Target, a LytTR family transcriptional regulator from Lacihabitans: MALKNLHIIRNIELDPEDILMFESDVNYSLIWLQNGRKLTVAKTLKQISEIVKDAPFVRVNRQVMLNAFHVKCLGDNTNKQTVELNNGVKITFSRRRAADAQNYIQKYLIN

Starting nanobody (VHH): EVQLVESGGGVVQPGGSLRLSCVASRITEDLEYMAWYRQTPGNQRDWLATISRRGTTKYADSVKGRFTVSRDNAKNTVYLQMNSLRPEDTALYYCRDVGKDYWGQGTLVTVSS

The two are predicted to dock like this:
């Protein structure tokens, strides 16, 4: 069994474990890396989802597809439809996606 | 469809060690995130440890420092090294392919004097 890199940007291979999330930004998507770098790609989240289908990415709203392995915790009392990533960024689930996305994420939480 | 088979369970005295193995067969894709759980009668399965494809590990507080998860990708095998075993570690131990939600049949560990 070998590590499987992703080809999201032409001529660049990425390890899916190095990616925190993908964020849609008008005409492109941002790739947020664990090391704090952000890369830009001219692909939609839908196009990216096909490339990353074997890694634990989940769409949580219209703008964000996050890596479930890098989730720190789900929501708090005042904002029950949120998820916090290991870098401290908080993302709000869309109402439509919340139940399925939370169930997916729970499989990877250490708690 | 992936088939997971655990082995290495047995009877051991308190303070002893065991190494469990989880062998995957019928693989059509790389193993991704693999995890170990245990279950006592009448209770839900408790998460113990997870290991990513490249070997990044996470542990439950109850076993951190005593248990070590590892993998041998060439053999499609995941291991759980259990040290300093206690009677409360007595359980049926399962491996899981987290993303595909496949479970093995379990291997029994009994810690008693």
């Amino acid at each position: 069994m070998a590590l499987k890199n992703l080809h999201i940007i032409r001529n660049i291979e990425l390890d899916p474990e190095d990616i925190l999330m993908f964020e849609s930004d008008v005409n492109y998507s941002l790739i947020w890396l664990q090391n704090g770098r952000k890369l830009t790609v001219a692909k939609t989240l839908k196009q990216i989802s096909e490339i990353v289908k074997d890694a634990p990415f989940v769409r949580v709203n219209r703008q964000v597809m996050l890596n479930a392995f890098h989730v720190k915790c789900l929501g708090d009392n005042t904002n029950k439809q949120t998820v916090e990533l290991n870098n401290g960024v908080k993302i709000t689930f869309s109402r439509r996606r919340a139940a399925d996305a939370q169930n997916y994420i729970q499989k990877y939480l250490i708690n | 469809e992936v088939q997971l088979v655990e082995s290495g369970g047995g009877v051991v005295q308190p303070g002893g060690s065991l190494r469990l193995s989880c062998v995957a067969s019928r693989i059509t894709e790389d193993l991704e995130y693999m995890a170990w759980y245990r279950q006592t009668p009448g209770n839900q399965r408790d998460w113990l440890a997870t290991i990513s494809r490249r070997g990044t590990t996470k542990y439950a507080d109850s076993v951190k420092g005593r248990f070590t998860v590892s993998r041998d990708n060439a053999k499609n095998t995941v291991y759980l090294q259990m040290n300093s075993l206690r009677p409360e570690d007595t359980a049926l131990y399962y491996c899981r392919d987290v993303g595909k939600d496949y479970w093995g049949q379990g291997t029994l560990v009994t810690v008693s004097s």

The target site combines an acidic patch (Asp15, Glu17, Asp18) with a largely hydrophobic surface (Pro56, Phe69, Tyr108, Ile110). All structures and binding outcomes here are computed, not measured. Numbering is sequential along each chain and follows no antibody scheme. Each mutant is compared with its parent, the best design so far.

The first mutant combines Glu32Tyr in CDR1 with Arg53Trp and Arg54Tyr in CDR2. Glu32 grazes target Asp54, Arg53 contacts target Leu3 and Lys4, and Arg54 forms salt bridges with the acidic patch. The mutations sharply lower predicted affinity, and the parent stays. No reliable pose emerges, but losing the positive charge opposite the patch is a plausible cause.

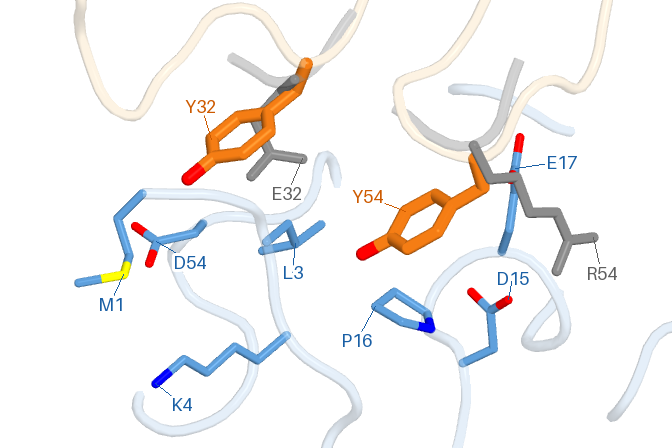
Arg54Tyr and Glu32Tyr near target Asp15, Glu17 and Asp54, with old side chains gray, new ones orange and target residues blue. Each close-up shows one of several predicted models, with close polar atoms joined by dashes; the discussion ignores those that don't recur across predictions.

Asp30Arg and Thr56Asp replace an aspartate that skims the target's N-terminus and a threonine that hydrogen-bonds to target Glu17 and rests on Phe69. This mutant is predicted to be a weaker binder and is discarded. Its placement is uncertain, though a carboxylate at position 56 could repel target Glu17.

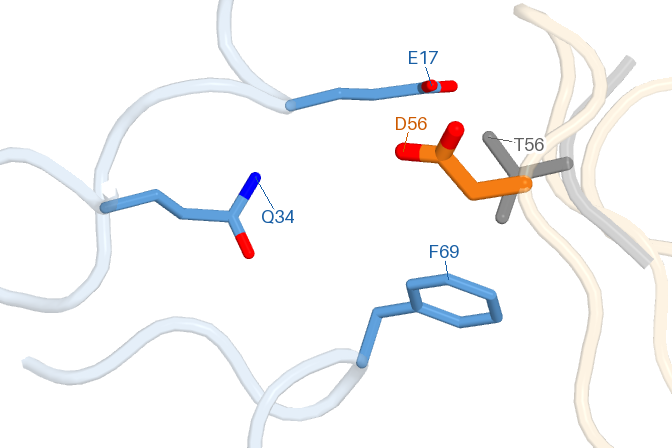
Thr56Asp with target Glu17, Gln34 and Phe69.

Asp30Tyr and Arg53Ser alter the same peripheral aspartate and the arginine that hydrogen-bonds to the backbone of target Lys4. Modeling suggests that the pair loosens binding, so the parent stays. The complex is poorly defined, although serine may be too short to preserve arginine's contacts.

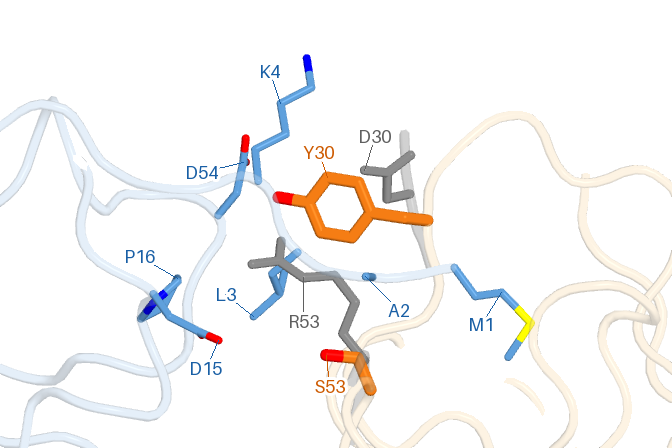
Asp30Tyr and Arg53Ser beside target Met1 through Lys4.

Asp30Trp and Thr56Glu revisit the positions facing the target's N-terminus and Glu17. Predicted affinity is lower, and neither mutation is kept. There is no dependable pose, but the result again fits repulsion between an acidic residue 56 and target Glu17, with position 30 an alternative explanation.

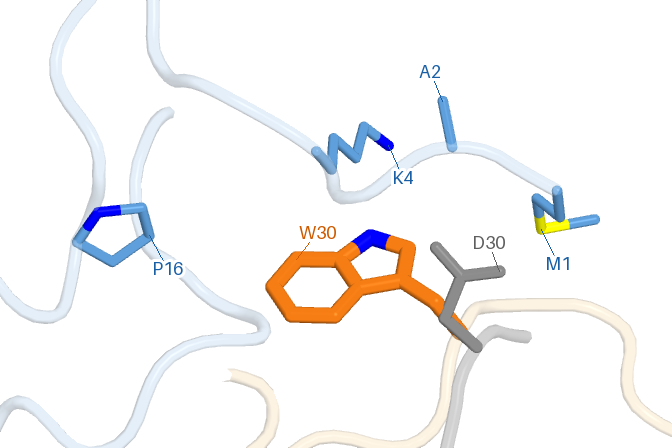
Asp30Trp with target Met1, Ala2, Lys4 and Pro16.

Tyr33Thr removes a ring lying against target Pro56, Phe69 and Tyr108, while Ser52Leu removes a hydroxyl bonded to target Glu17. They leave predicted affinity about unchanged, and the parent stays. The binder shifts: Thr33 touches target Tyr108, Leu52 meets Glu17 and Phe69, and binder Thr50 also reaches Phe69. The new packing may offset the losses, which include binder Arg54's salt bridges to target Glu17 and Asp18.

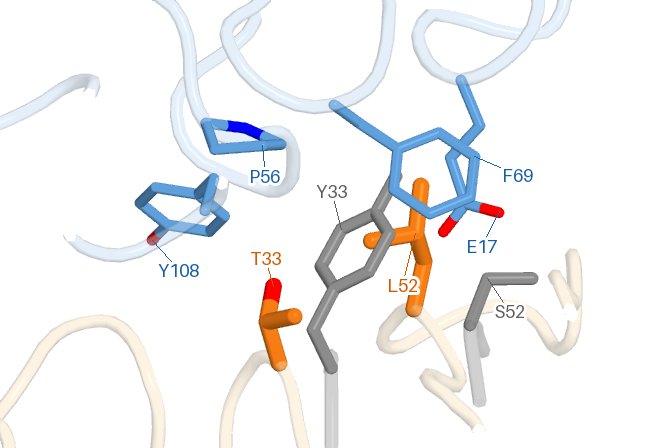
Tyr33Thr and Ser52Leu with target Glu17, Pro56, Phe69 and Tyr108.

Glu32Ser and, in CDR3, Gly99Val change residues with only glancing contacts, the first to target Asp54 and the second to Lys107 and Tyr108. The mutant is a stronger predicted binder and becomes the parent. Val99 nestles against target Asp54, Ala55 and Pro56, binder Val98 gains a backbone hydrogen bond to target Lys107, and Ser32 makes no lasting contact. Added packing and removal of an acid near target Asp54 could both contribute.

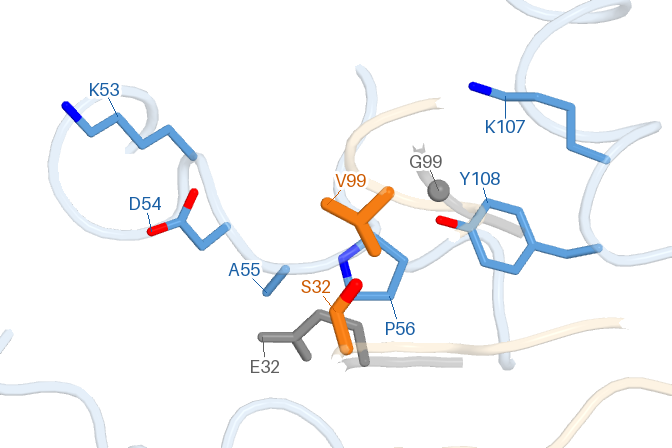
Gly99Val and Glu32Ser with target Lys53 through Pro56, Lys107 and Tyr108.

Asp30Leu, Arg54Tyr and Val99Ile affect residues facing the target's Lys4, acidic patch and Asp54–Pro56 loop, respectively. Modeling indicates much looser binding, and the mutant is dropped. It has no well-defined pose; as in the first mutant, tyrosine cannot replace arginine's salt bridges, which may explain the decline.

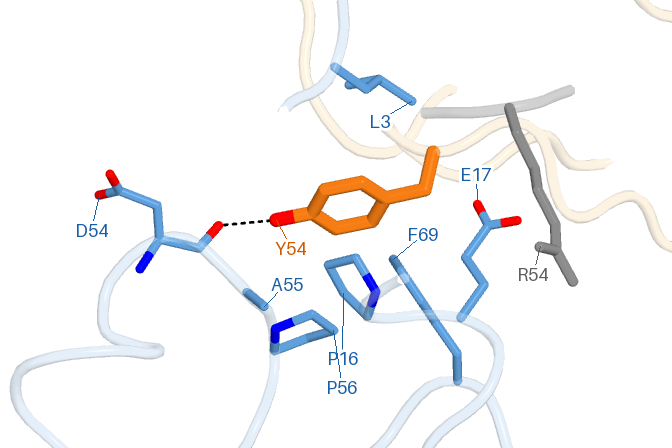
Arg54Tyr with target Leu3, Pro16 and Glu17.

Arg53Pro and Lys100Arg replace an arginine touching target Lys4 and a lysine with no persistent contact. Computed affinity is similar, and the parent stays. Pro53 rests on target Leu3, while Arg100 remains unengaged. Position 53 apparently does not need a positive charge.

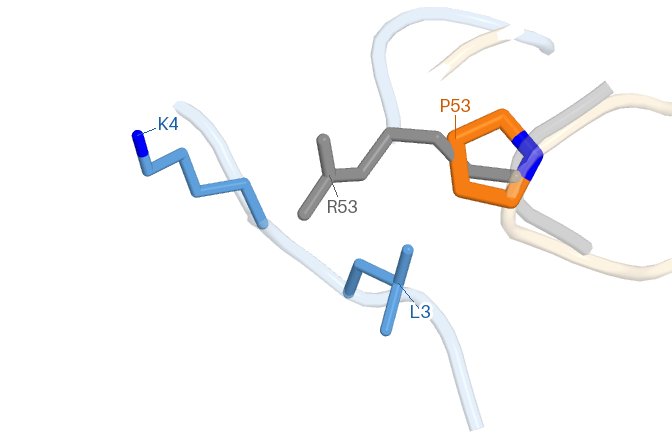
Arg53Pro with target Leu3 and Lys4.

Lys58Asp, Val98Ile and Val99Gln come next. Lys58 hydrogen-bonds to the backbone of target Phe69, Val98 lies against target Lys107 and Tyr108, and Val99 covers the target's Asp54–Pro56 loop. The mutations greatly reduce predicted affinity and are discarded. The binder cannot be placed reliably, but aspartate cannot donate lysine's hydrogen bond, and glutamine may fit the loop poorly.

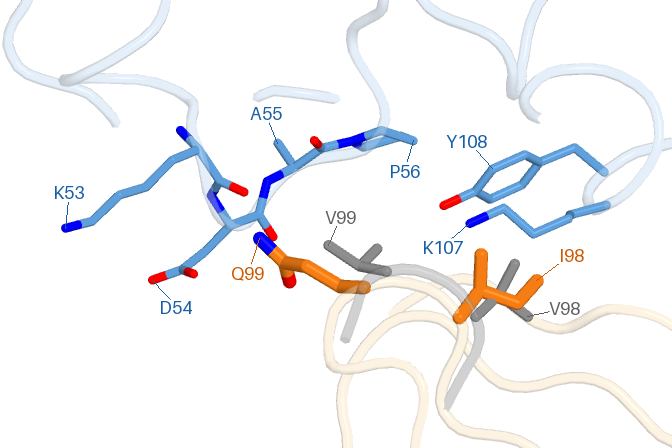
Val99Gln and Val98Ile, overlaid on the parent's pose, with target Asp54, Pro56, Lys107 and Tyr108.

Tyr33Thr and Arg54Gly shorten the side chains facing the hydrophobic surface and the acidic patch. This mutant is predicted to bind far more weakly and is not kept. No trustworthy pose results. Tyr33Thr is tolerated alongside Ser52Leu, so suspicion falls on Arg54Gly or on trimming both contacts at once.

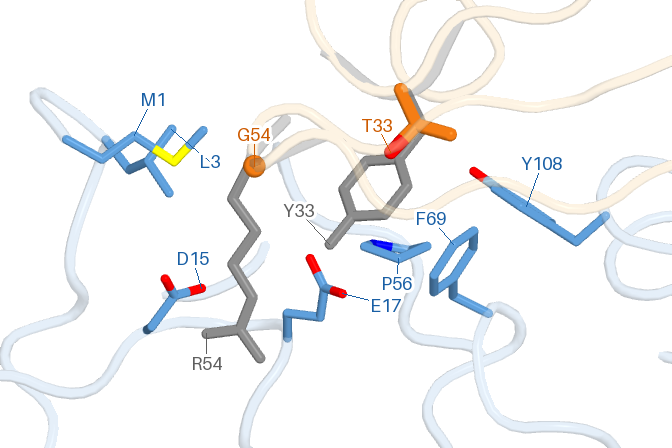
Arg54Gly and Tyr33Thr, overlaid on the parent's pose, with target Asp15, Glu17, Pro56 and Phe69.

Tyr33Trp and Val98Leu enlarge the ring on target Pro56, Phe69 and Tyr108 and the aliphatic residue on Lys107 and Tyr108. The modeled complex suggests much tighter binding, and this mutant becomes the parent. Trp33 spans target Pro16, Ala55, Pro56 and Phe69, while Leu98 sits against target Tyr108 and makes backbone hydrogen bonds to it and Lys107. Together, the larger side chains probably cover the hydrophobic surface more completely.

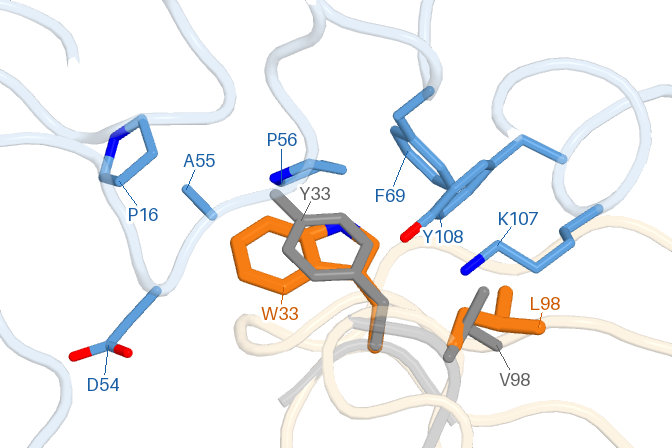
Tyr33Trp and Val98Leu with target Pro16, Pro56, Phe69, Lys107 and Tyr108.

Asp30Pro, Thr50Val and Arg53Pro follow. In this parent, Asp30 touches target Met1, Thr50 grazes target Phe69, and Arg53 contacts target Leu3 and the Asp54 backbone. Predicted affinity is higher, and all three are carried forward. Val50 presses against target Phe69, and the prolines retain the Met1 and Leu3 contacts. In the binder framework, Trp47 gains a hydrogen bond to the target Lys107 backbone and Asn73 reaches target Ala2. Better nonpolar packing and stiffer loops are plausible, inseparable causes.

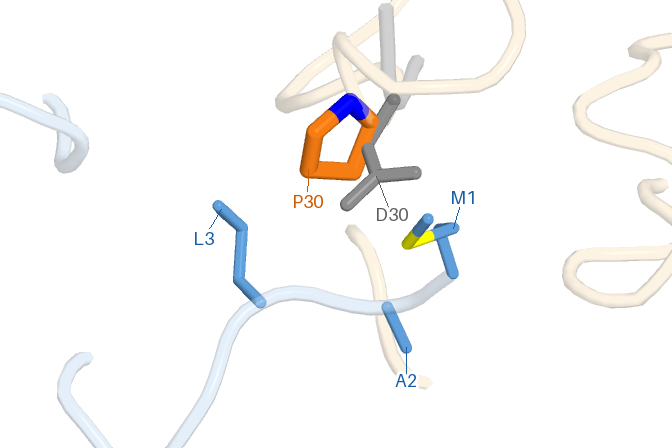
Asp30Pro with target Met1, Ala2 and Leu3.

Pro30Ala and Val99Tyr change the residues on target Met1 and the Asp54–Pro56 loop. They lower predicted affinity substantially, and the parent stays. Tyr99 hydrogen-bonds to the backbone of target Lys53 and Asp54 but leaves Pro56. Ala30 scarcely reaches target Met1, and binder Asn73 loses target Ala2. The new hydrogen bonds seem not to repay the lost packing.

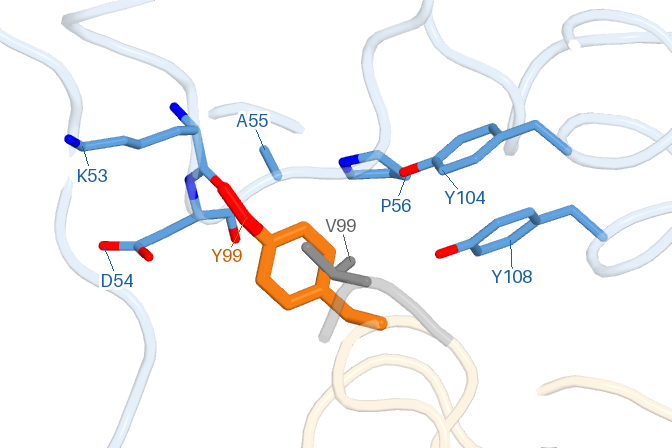
Val99Tyr with target Lys53 through Pro56, Tyr104 and Tyr108.

Ser52Lys, Arg54Glu and Val99Thr alter contacts with the target's Glu17, acidic patch and Asp54–Pro56 loop, respectively. The mutant is a far weaker predicted binder and is discarded. Its pose is unresolved, but placing glutamate opposite the target's carboxylates is a likely penalty.

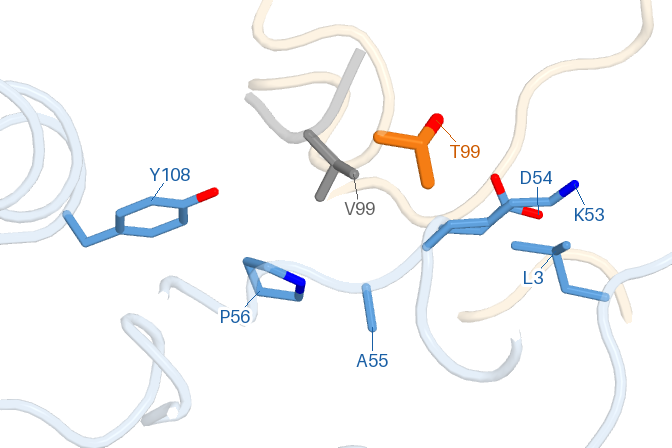
Val99Thr with target Asp54, Ala55 and Pro56.

Ser52Leu and Leu98His replace the serine bonded to target Glu17 and the leucine against Lys107 and Tyr108. Modeling points to much looser binding, so the parent stays. With no convincing pose, contacts cannot explain the result. Polar histidine may suit this surface poorly, or Leu52 may fit only with the smaller Thr33 that accompanies it earlier.

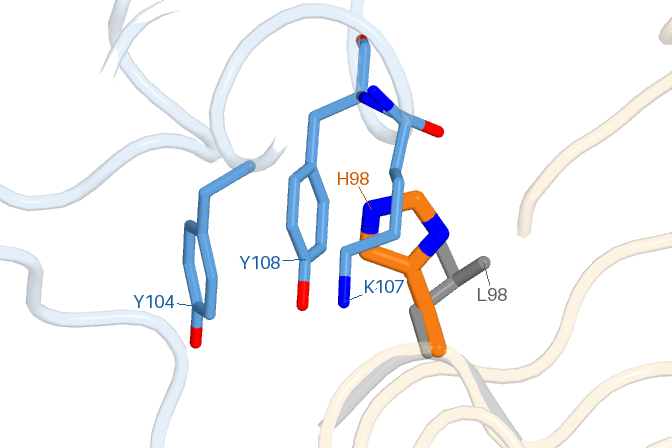
Leu98His, overlaid on the parent's pose, with target Tyr104, Lys107 and Tyr108.

Arg54Gly and Arg96Thr remove one arginine paired with the acidic patch and another lying against the like-charged target Lys107. Predicted affinity is lower, and the parent stays. Gly54 offers only a backbone hydrogen bond to target Glu17, Thr96 makes no stable contact, and binder Trp47 loses its bond to target Lys107. The lost interactions probably outweigh any relief of repulsion.

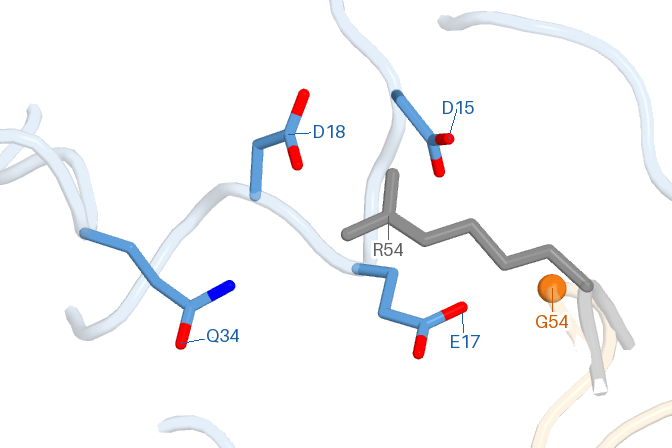
Arg54Gly with target Asp15, Glu17, Asp18 and Gln34.

The best design carries Asp30Pro, Glu32Ser, Tyr33Trp, Thr50Val, Arg53Pro, Val98Leu and Gly99Val, and is predicted to bind far better than the starting nanobody, with a confidently modeled interface.

Final sequence: EVQLVESGGGVVQPGGSLRLSCVASRITEPLSWMAWYRQTPGNQRDWLAVISPRGTTKYADSVKGRFTVSRDNAKNTVYLQMNSLRPEDTALYYCRDLVKDYWGQGTLVTVSS

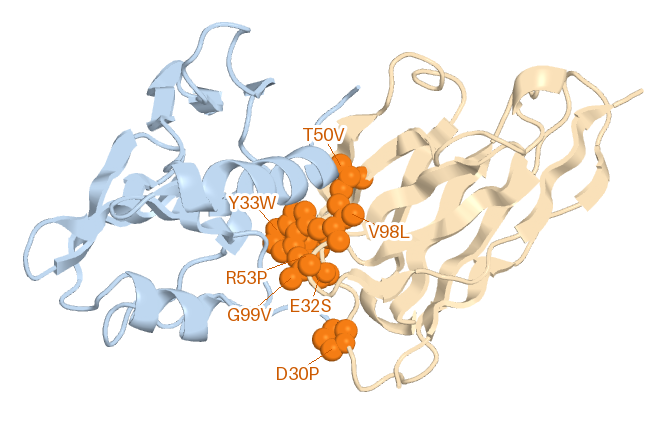
The final complex, with the target pale blue, the binder pale orange and side chains that differ from the start as orange spheres.

The predictions favor a binder that complements the acidic patch and fills the hydrophobic surface. For the patch, they favor arginine at binder position 54, with the hydroxyls of Ser52 and Thr56 bonding to target Glu17. For the surface, they favor tryptophan at 33 over target Pro56 and Phe69, leucine at 98 against target Tyr108, and compact valines at 50 and 99, with binder Lys58 reaching the target backbone. Prolines at 30 and 53 suit the target's N-terminal segment. The predictions disfavor replacing Arg54, acids at 54, 56 or 58, histidine at 98, and polar or bulky residues at 99. Because every mutant carries several mutations, each of these preferences is inferred from combinations.